Engineer: The target is a DUF1801 domain-containing protein, with this sequence: MPDRYRAVGERLHEIIKASSLALTPKVWYGMPGYAKDGKVVVFFRGAADERYMTLGFNETAHLDEGGLWPTAYALKELTAVEEAKIIEIVKRAVG

The starting nanobody, numbered sequentially along its chain, is: QVQLQESGGGLVQAGGSLRLSCTASGRTSSIVLYGWFRQAPGKEREFVATVLRFFDITDYADSVKGRFTISRDNAKNTVYLQMNSLKPEDTAVYYCAARLTTDNLDPYYYDYWGQGTQVTVSS

Predicted starting complex, target first:
Amino acid sequence: MPDRYRAVGERLHEIIKASSLALTPKVWYGMPGYAKDGKVVVFFRGAADERYMTLGFNETAHLDEGGLWPTAYALKELTAVEEAKIIEIVKRAVG
Amino acid sequence: QVQLQESGGGLVQAGGSLRLSCTASGRTSSIVLYGWFRQAPGKEREFVATVLRFFDITDYADSVKGRFTISRDNAKNTVYLQMNSLKPEDTAVYYCAARLTTDNLDPYYYDYWGQGTQVTVSS
Repeated sequence: MPDRYRAVGERLHEIIKASSLALTPKVWYGMPGYAKDGKVVVFFRGAADERYMTLGFNETAHLDEGGLWPTAYALKELTAVEEAKIIEIVKRAVG
Repeated sequence: QVQLQESGGGLVQAGGSLRLSCTASGRTSSIVLYGWFRQAPGKEREFVATVLRFFDITDYADSVKGRFTISRDNAKNTVYLQMNSLKPEDTAVYYCAARLTTDNLDPYYYDYWGQGTQVTVSS
């Protein structure tokens, strides 16, 4: 049940929206997605039977770094530390 | 195991307004997305609007943007479609739909559908 993640998701929504004016919230396969120029860059999900929420990035995200880089993060807790990291990552992903 | 019941359809003159309601019952706790679709006689069912259950994020078909507004009241397990500036082209059976899963590759996939409510817009 995603109820334990609902409050986290509401905060994520605000953080991601505030990270870049280029992002527009969009429905992405039943999940919150955030699009630049009509293409979803970042999304998040939390399933009832999962240990953590997922913050994911599509190939349109500007996260390339060498030959290997992460395109998804596990999120168990959203403290000021995680918020700061997410803001940095989302700003970079948008470009 | 989710039942959807639409209401609020009827006959209205062009330029008028209607508000459709759809109440979900049964195992509603897993619903993540509500949608409205419509089907005119002899045409394929087409997407109208969608809203996430837990976030104020919506999408609309281009043909209804600025005229229709989707919303929901989660305490009542109810989704609404406010239809303004109606045109004869909006005449159709309107269907409520609910989605429980995010892993289907079809962006317009919905698990459960209502029986539909007729909207008729006269010129």

Analyst: All structures here are computer models, and the effects on binding are predicted from them, not measured.

Engineer: The first trial changes the binder's leucine 52 to asparagine. In CDR2, this leucine rests against the target's Val27, Gly30, Met31 and Pro32. What happens?

Analyst: The change is predicted to impair binding severely, and no reliable bound arrangement emerges. Asparagine is similar in size but polar, so it probably suits this hydrophobic patch poorly. The starting design remains the template, the best so far, on which each trial builds.

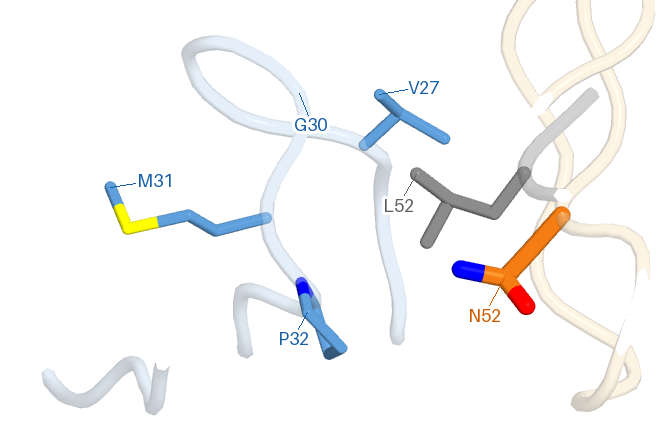
Leucine 52 to asparagine near the target's Val27, Gly30, Met31 and Pro32, with the old side chain gray, the new one orange and target residues blue. The close-ups each come from a single predicted structure, whose polar contacts are dashed; a bond that most other predictions lack is treated as absent in the text.

Engineer: What about arginine 99 to aspartate? That CDR3 arginine lies against the target's Tyr29.

Analyst: It underperforms in silico, so Arg99 stays. Asp99 makes no lasting contact, and the binder's Asp59 stops nestling against the target's Val27. Arginine's long, positive side chain can lie along an aromatic ring, which a short acid presumably cannot match.

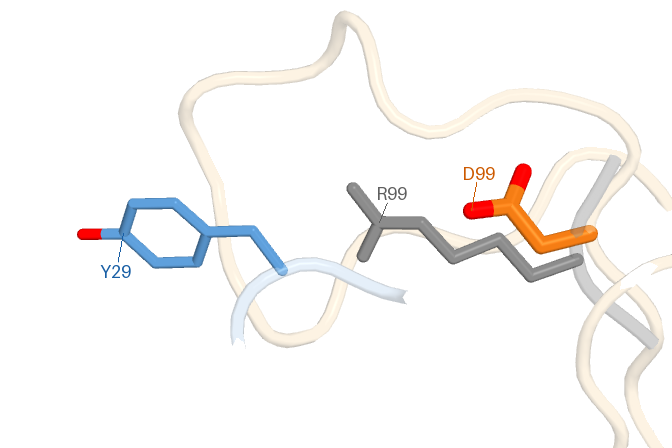
Arginine 99 to aspartate, with the target's Tyr29.

Engineer: Next come leucine 33 to glutamate and leucine 105 to glycine, together. Leu33 in CDR1 contacts the target's Val27 and Gly30, while Leu105 in CDR3 only grazes Tyr29.

Analyst: The pair is predicted to be beneficial and enters the template. Glu33 keeps the leucine's contacts and adds a hydrogen bond to the Gly30 backbone, while Gly105 remains marginal. The binder's Val32 also gains contact with Gly30, and its Phe54 with Pro2 and Tyr5. The hydrogen bond is a plausible cause, but neither change can be credited alone.

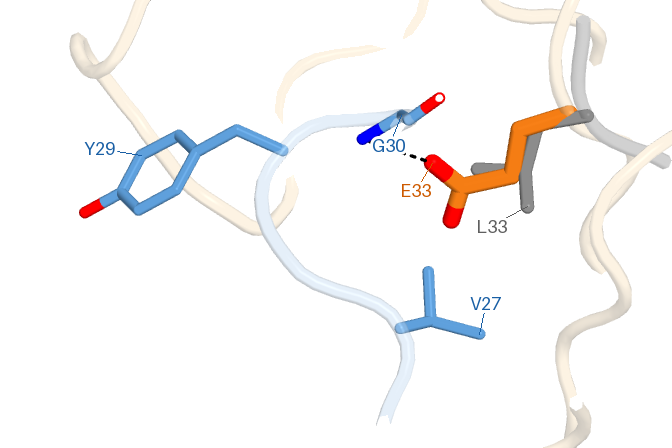
Leucine 33 to glutamate, with the target's Val27, Tyr29 and Gly30.

Engineer: Phe54 in CDR2 now touches the target's Pro2, Tyr5 and Arg6. How does phenylalanine 54 to tyrosine fare?

Analyst: It is predicted to be neutral, and the template keeps Phe54. The tyrosine only brushes the target's Met1 and Arg6. That looser contact has no apparent cost, so this ring's exact placement may matter little.

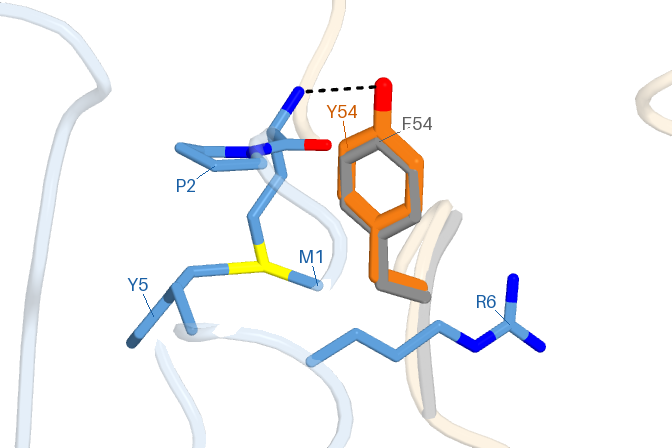
Phenylalanine 54 to tyrosine, with the target's Met1, Pro2, Tyr5 and Arg6.

Engineer: And asparagine 104 to tyrosine? Asn104, in CDR3, hardly reaches the target's Tyr29.

Analyst: It performs about like the template in silico and is not carried forward. Tyr104 does settle against the target's Trp28 and Tyr29, but the added aromatic contact brings no clear predicted gain.

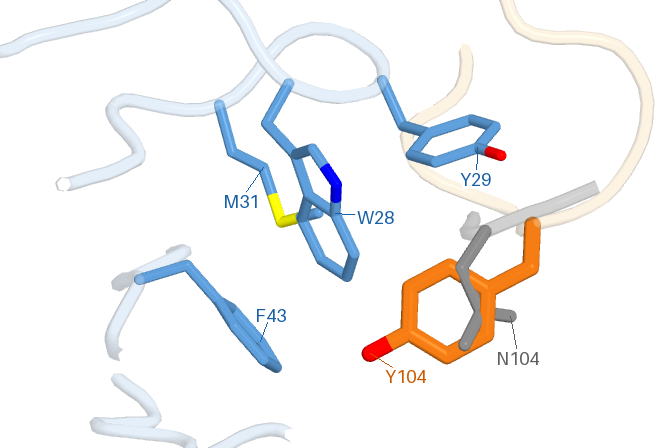
Asparagine 104 to tyrosine, with the target's Trp28, Tyr29, Met31 and Phe43.

Engineer: Threonine 50 to asparagine alters a CDR2 residue that sits against the target's Val27. What is the result?

Analyst: This outperforms the template in silico, so Asn50 is adopted. It still touches Val27. Further along the loop, Phe54 and Phe55 both gain the target's Met1, while Phe54 loses Pro2 and Tyr5, and Phe55 loses Arg6. The loop may sit a little differently, but the contacts don't explain the gain.

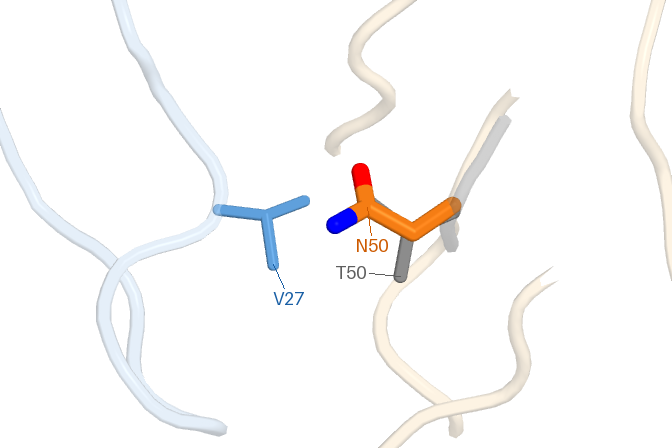
Threonine 50 to asparagine, with the target's Val27.

Engineer: Now take leucine 52 to aspartate with proline 107 to isoleucine. Leu52 covers the target's Val27 and Gly30 through Pro32, and Pro107 in CDR3 meets Tyr29.

Analyst: The combination is predicted to be highly damaging, and both changes are dropped. Asp52 retains only a faint touch on Val27, although Ile107 contacts Trp28 and Tyr29. The binder's Glu33 loses its snug fit with Gly30, and Asp59 loses Lys26 and its hydrogen bond to the Val27 backbone. Given the asparagine result, I suspect the charge on that hydrophobic patch, though this trial cannot separate the changes.

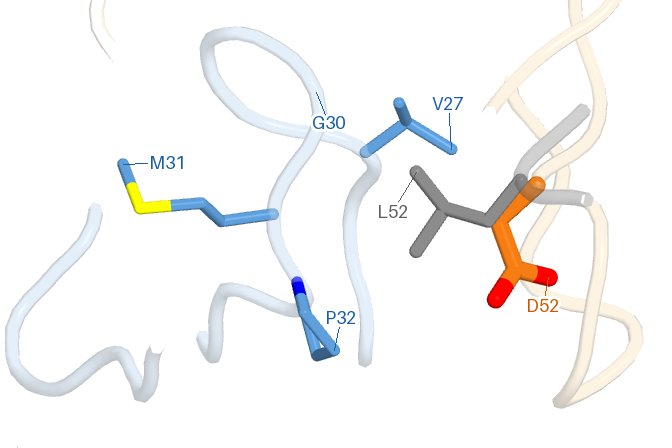
Leucine 52 to aspartate, with the target's Val27, Gly30, Met31 and Pro32.

Engineer: Phe55 in CDR2 lies among the target's Met1, Gly9, Glu10, Pro32 and Phe44. What does phenylalanine 55 to tyrosine do?

Analyst: The change is predicted to be tolerated, with no advantage, so Phe55 stays. Tyr55 gives up Met1 and Glu10 but holds Gly9, Pro32 and Phe44. The shared aromatic ring probably supplies what matters.

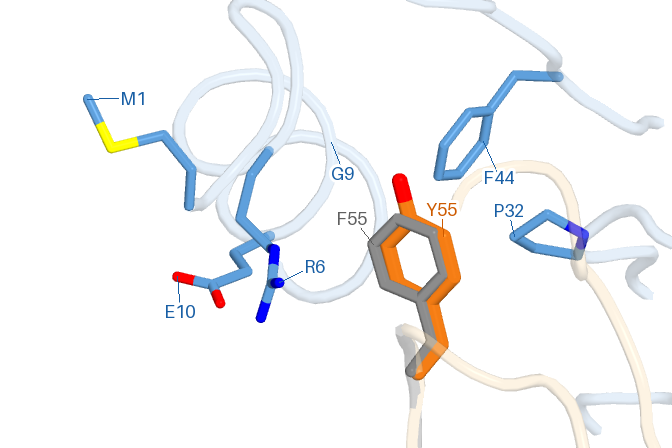
Phenylalanine 55 to tyrosine, with the target's Met1, Arg6, Gly9, Glu10, Pro32 and Phe44.

Engineer: How about proline 107 to valine, where the proline leans on the target's Tyr29?

Analyst: Predicted binding is essentially unchanged, and the template keeps proline. Valine touches the same tyrosine, which suggests that another small hydrophobic side chain can serve without proline's rigid ring.

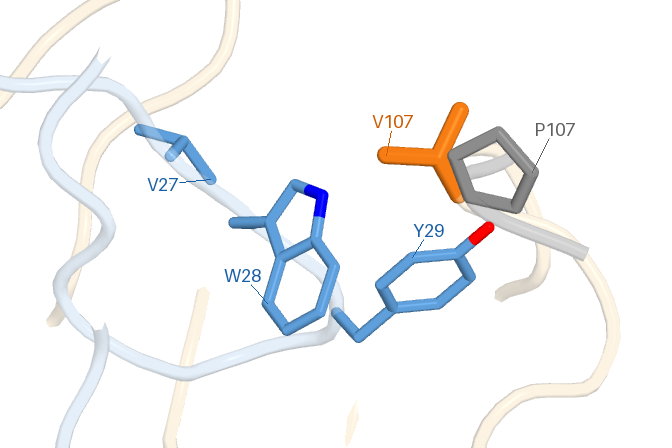
Proline 107 to valine, with the target's Val27, Trp28 and Tyr29.

Engineer: Then valine 51 to glutamine. This CDR2 valine only skims the target's Val27.

Analyst: That is predicted to be neutral and is left out. Gln51 is just as distant, so this side chain likely contributes little to the interface, despite sitting next to Leu52.

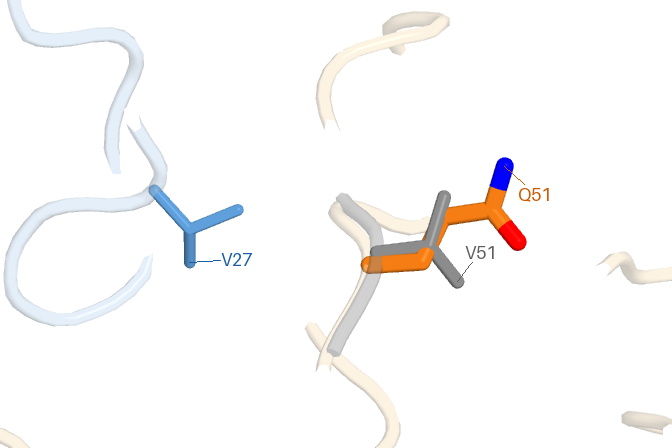
Valine 51 to glutamine, with the target's Val27.

Engineer: Arg99 still lies along the target's Tyr29. What comes of arginine 99 to tryptophan?

Analyst: It underperforms badly in silico, and arginine is retained. Trp99 finds no stable contact, and the binder's Thr102 comes away from the target's Gly30. Stacking two aromatics might sound attractive, but with the aspartate result, this suggests the site favors arginine's flexible reach or positive charge.

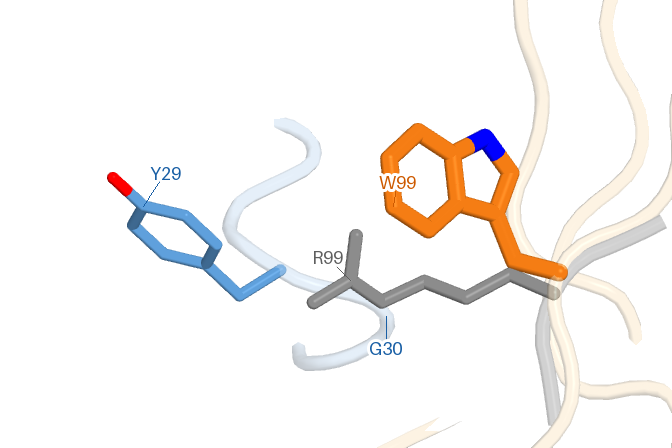
Arginine 99 to tryptophan, with the target's Tyr29 and Gly30.

Engineer: Consider phenylalanine 55 to serine, replacing the ring that touches the target's Met1, Gly9, Glu10, Pro32 and Phe44.

Analyst: Serine is predicted to be deleterious, so the template stands. Ser55 has no steady hold on the target, and the binder's Val32 and Phe54 lose Gly30 and Arg6, respectively. Since tyrosine is tolerated, the likely problem is the missing ring, which spans the target's helix and strands.

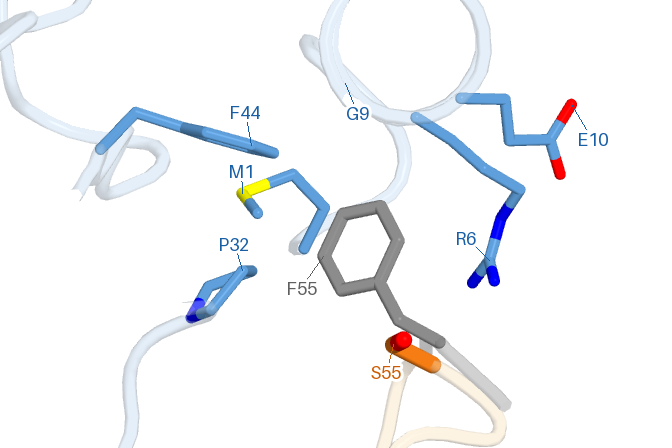
Phenylalanine 55 to serine, with the target's Met1, Arg6, Gly9, Glu10, Pro32 and Phe44.

Engineer: This trial pairs glutamate 33 to alanine with phenylalanine 54 to leucine. Glu33 contacts the target's Val27 and hydrogen bonds to Gly30, and Phe54 touches Met1 and Arg6.

Analyst: Together they are predicted to impair binding, and neither is kept. Ala33 just grazes Gly30, with no hydrogen bond, and Leu54 scarcely reaches Arg6. The binder's Asp59 and Thr102 also loosen from Val27 and Gly30, respectively. Tyr54 loses contact without a predicted penalty, which makes alanine the likelier cause, but that is only an inference.

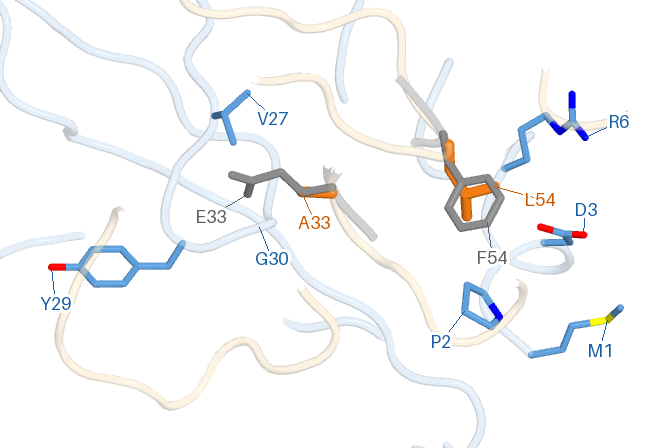
Phenylalanine 54 to leucine and glutamate 33 to alanine, with the target's Met1, Pro2, Asp3, Arg6, Val27, Tyr29 and Gly30.

Engineer: What of valine 51 to threonine, at that glancing contact with the target's Val27?

Analyst: It matches the template in silico, and valine stays. Threonine has nearly the same shape and remains at the fringe. As with glutamine, added polarity here seems to matter little.

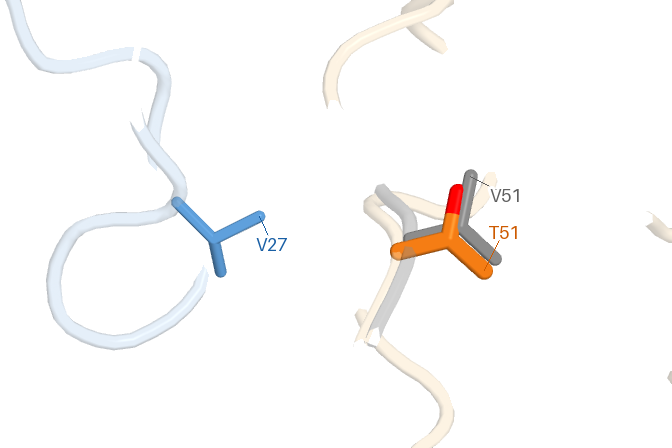
Valine 51 to threonine, with the target's Val27.

Engineer: Asn104 still makes only slight contact with the target's Tyr29. How does asparagine 104 to methionine do?

Analyst: Methionine is predicted to improve binding and joins the template. It fits against the target's Trp28, Tyr29, Met31 and Phe43, while the binder's Phe55 lets go of Met1. Tyrosine at this position reaches Trp28 and Tyr29 without benefit, so the gain may come from a flexible, hydrophobic chain extending to Met31 and Phe43.

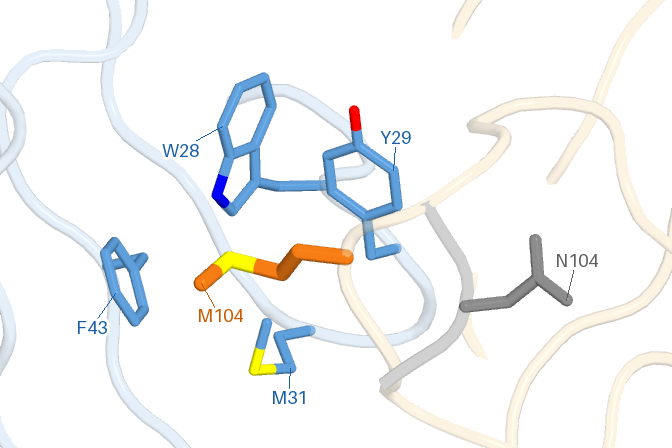
Asparagine 104 to methionine, with the old binder laid onto the new pose and the target's Trp28, Tyr29, Met31 and Phe43 drawn.

Engineer: Next door is glycine 105 to serine. The glycine is only just in touch with the target's Tyr29.

Analyst: The predicted effect is negligible, so Gly105 remains. Serine is equally peripheral, and the loop apparently does not depend on glycine's special flexibility.

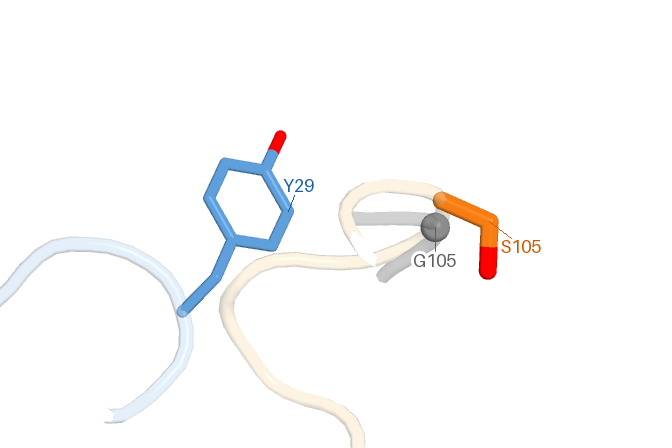
Glycine 105 to serine, with the target's Tyr29.

Engineer: Suppose glutamate 33 to glutamine comes with asparagine 50 to threonine. Both old residues touch the target's Val27, and Glu33 also contacts and hydrogen bonds to Gly30.

Analyst: The pair is predicted to be neutral, leaving the template as it is. Gln33 preserves the contacts and the backbone hydrogen bond, and Thr50 still meets Val27. Position 33 therefore may not need a negative charge. Restoring threonine might be expected to cost something, so either glutamine compensates or Asn50 matters less in this setting.

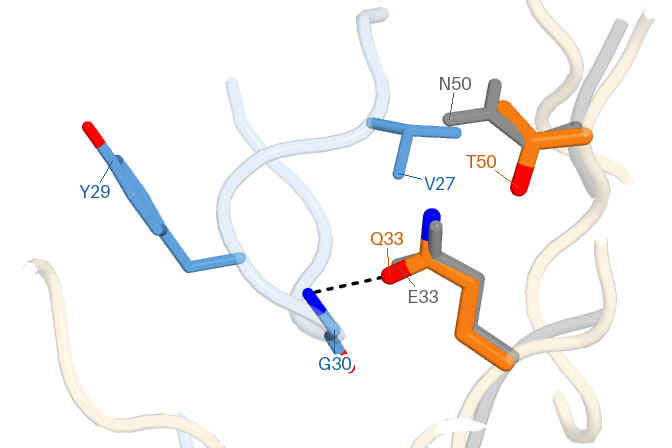
Glutamate 33 to glutamine and asparagine 50 to threonine, with the target's Val27, Tyr29 and Gly30.

Engineer: And glutamate 33 to lysine, on its own, at that same contact with the target's Val27 and Gly30?

Analyst: Lysine is predicted to be strongly deleterious and is not adopted. It keeps Val27 but leaves Gly30, hydrogen bonding to the Tyr29 backbone instead, and the binder's Phe55 loses Tyr5. Its length or positive charge probably fits poorly here, and a different backbone bond seems to be no substitute.

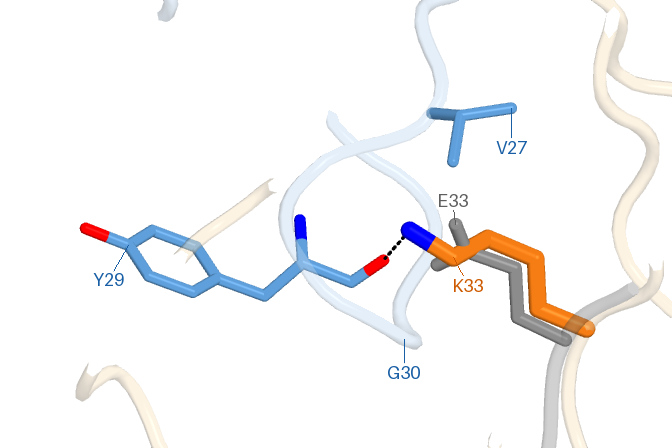
Glutamate 33 to lysine, with the target's Val27, Tyr29 and Gly30.

Engineer: Which design comes out best overall?

Analyst: The one carrying leucine 33 to glutamate, threonine 50 to asparagine, asparagine 104 to methionine and leucine 105 to glycine. It far outperforms the starting design in silico, and its interface is modelled with confidence.

Its sequence is: QVQLQESGGGLVQAGGSLRLSCTASGRTSSIVEYGWFRQAPGKEREFVANVLRFFDITDYADSVKGRFTISRDNAKNTVYLQMNSLKPEDTAVYYCAARLTTDMGDPYYYDYWGQGTQVTVSS

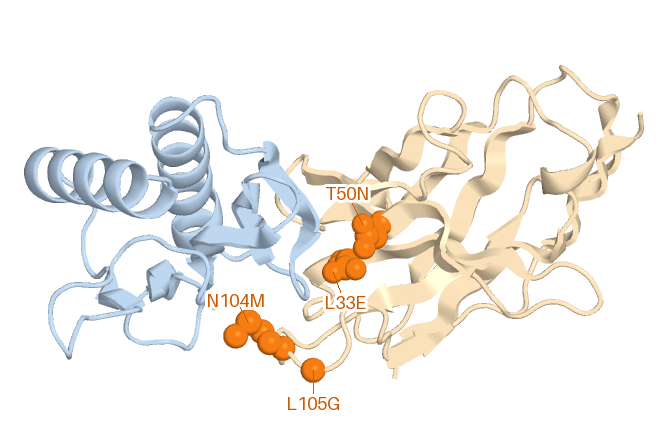
The whole final complex, with the target pale blue, the binder pale orange and side chains that differ from the start as orange spheres.

Engineer: So what does this target want from a binder?

Analyst: The predictions favor covering the target's stretch from Val27 to Pro32 with hydrophobic side chains and backbone hydrogen bonds. On the binder, that means leucine at 52, an aromatic ring at 55 against Gly9, Pro32 and Phe44, arginine at 99 along Tyr29, and methionine at 104 reaching Met31 and Phe43. Glutamate or glutamine at 33 supplies a bond to the Gly30 backbone, though neither is tested alone. Asn50 is favored for unclear reasons. Ile57, spanning His13 to Pro32, and Asp59, bonded to the Val27 backbone, also carry the modelled interface but are never varied.

Positions 51, 54, 105 and 107 each tolerate some substitution. The predictions argue against polar residues at 52, a small polar side chain at 55, aspartate or tryptophan at 99, and lysine or possibly alanine at 33.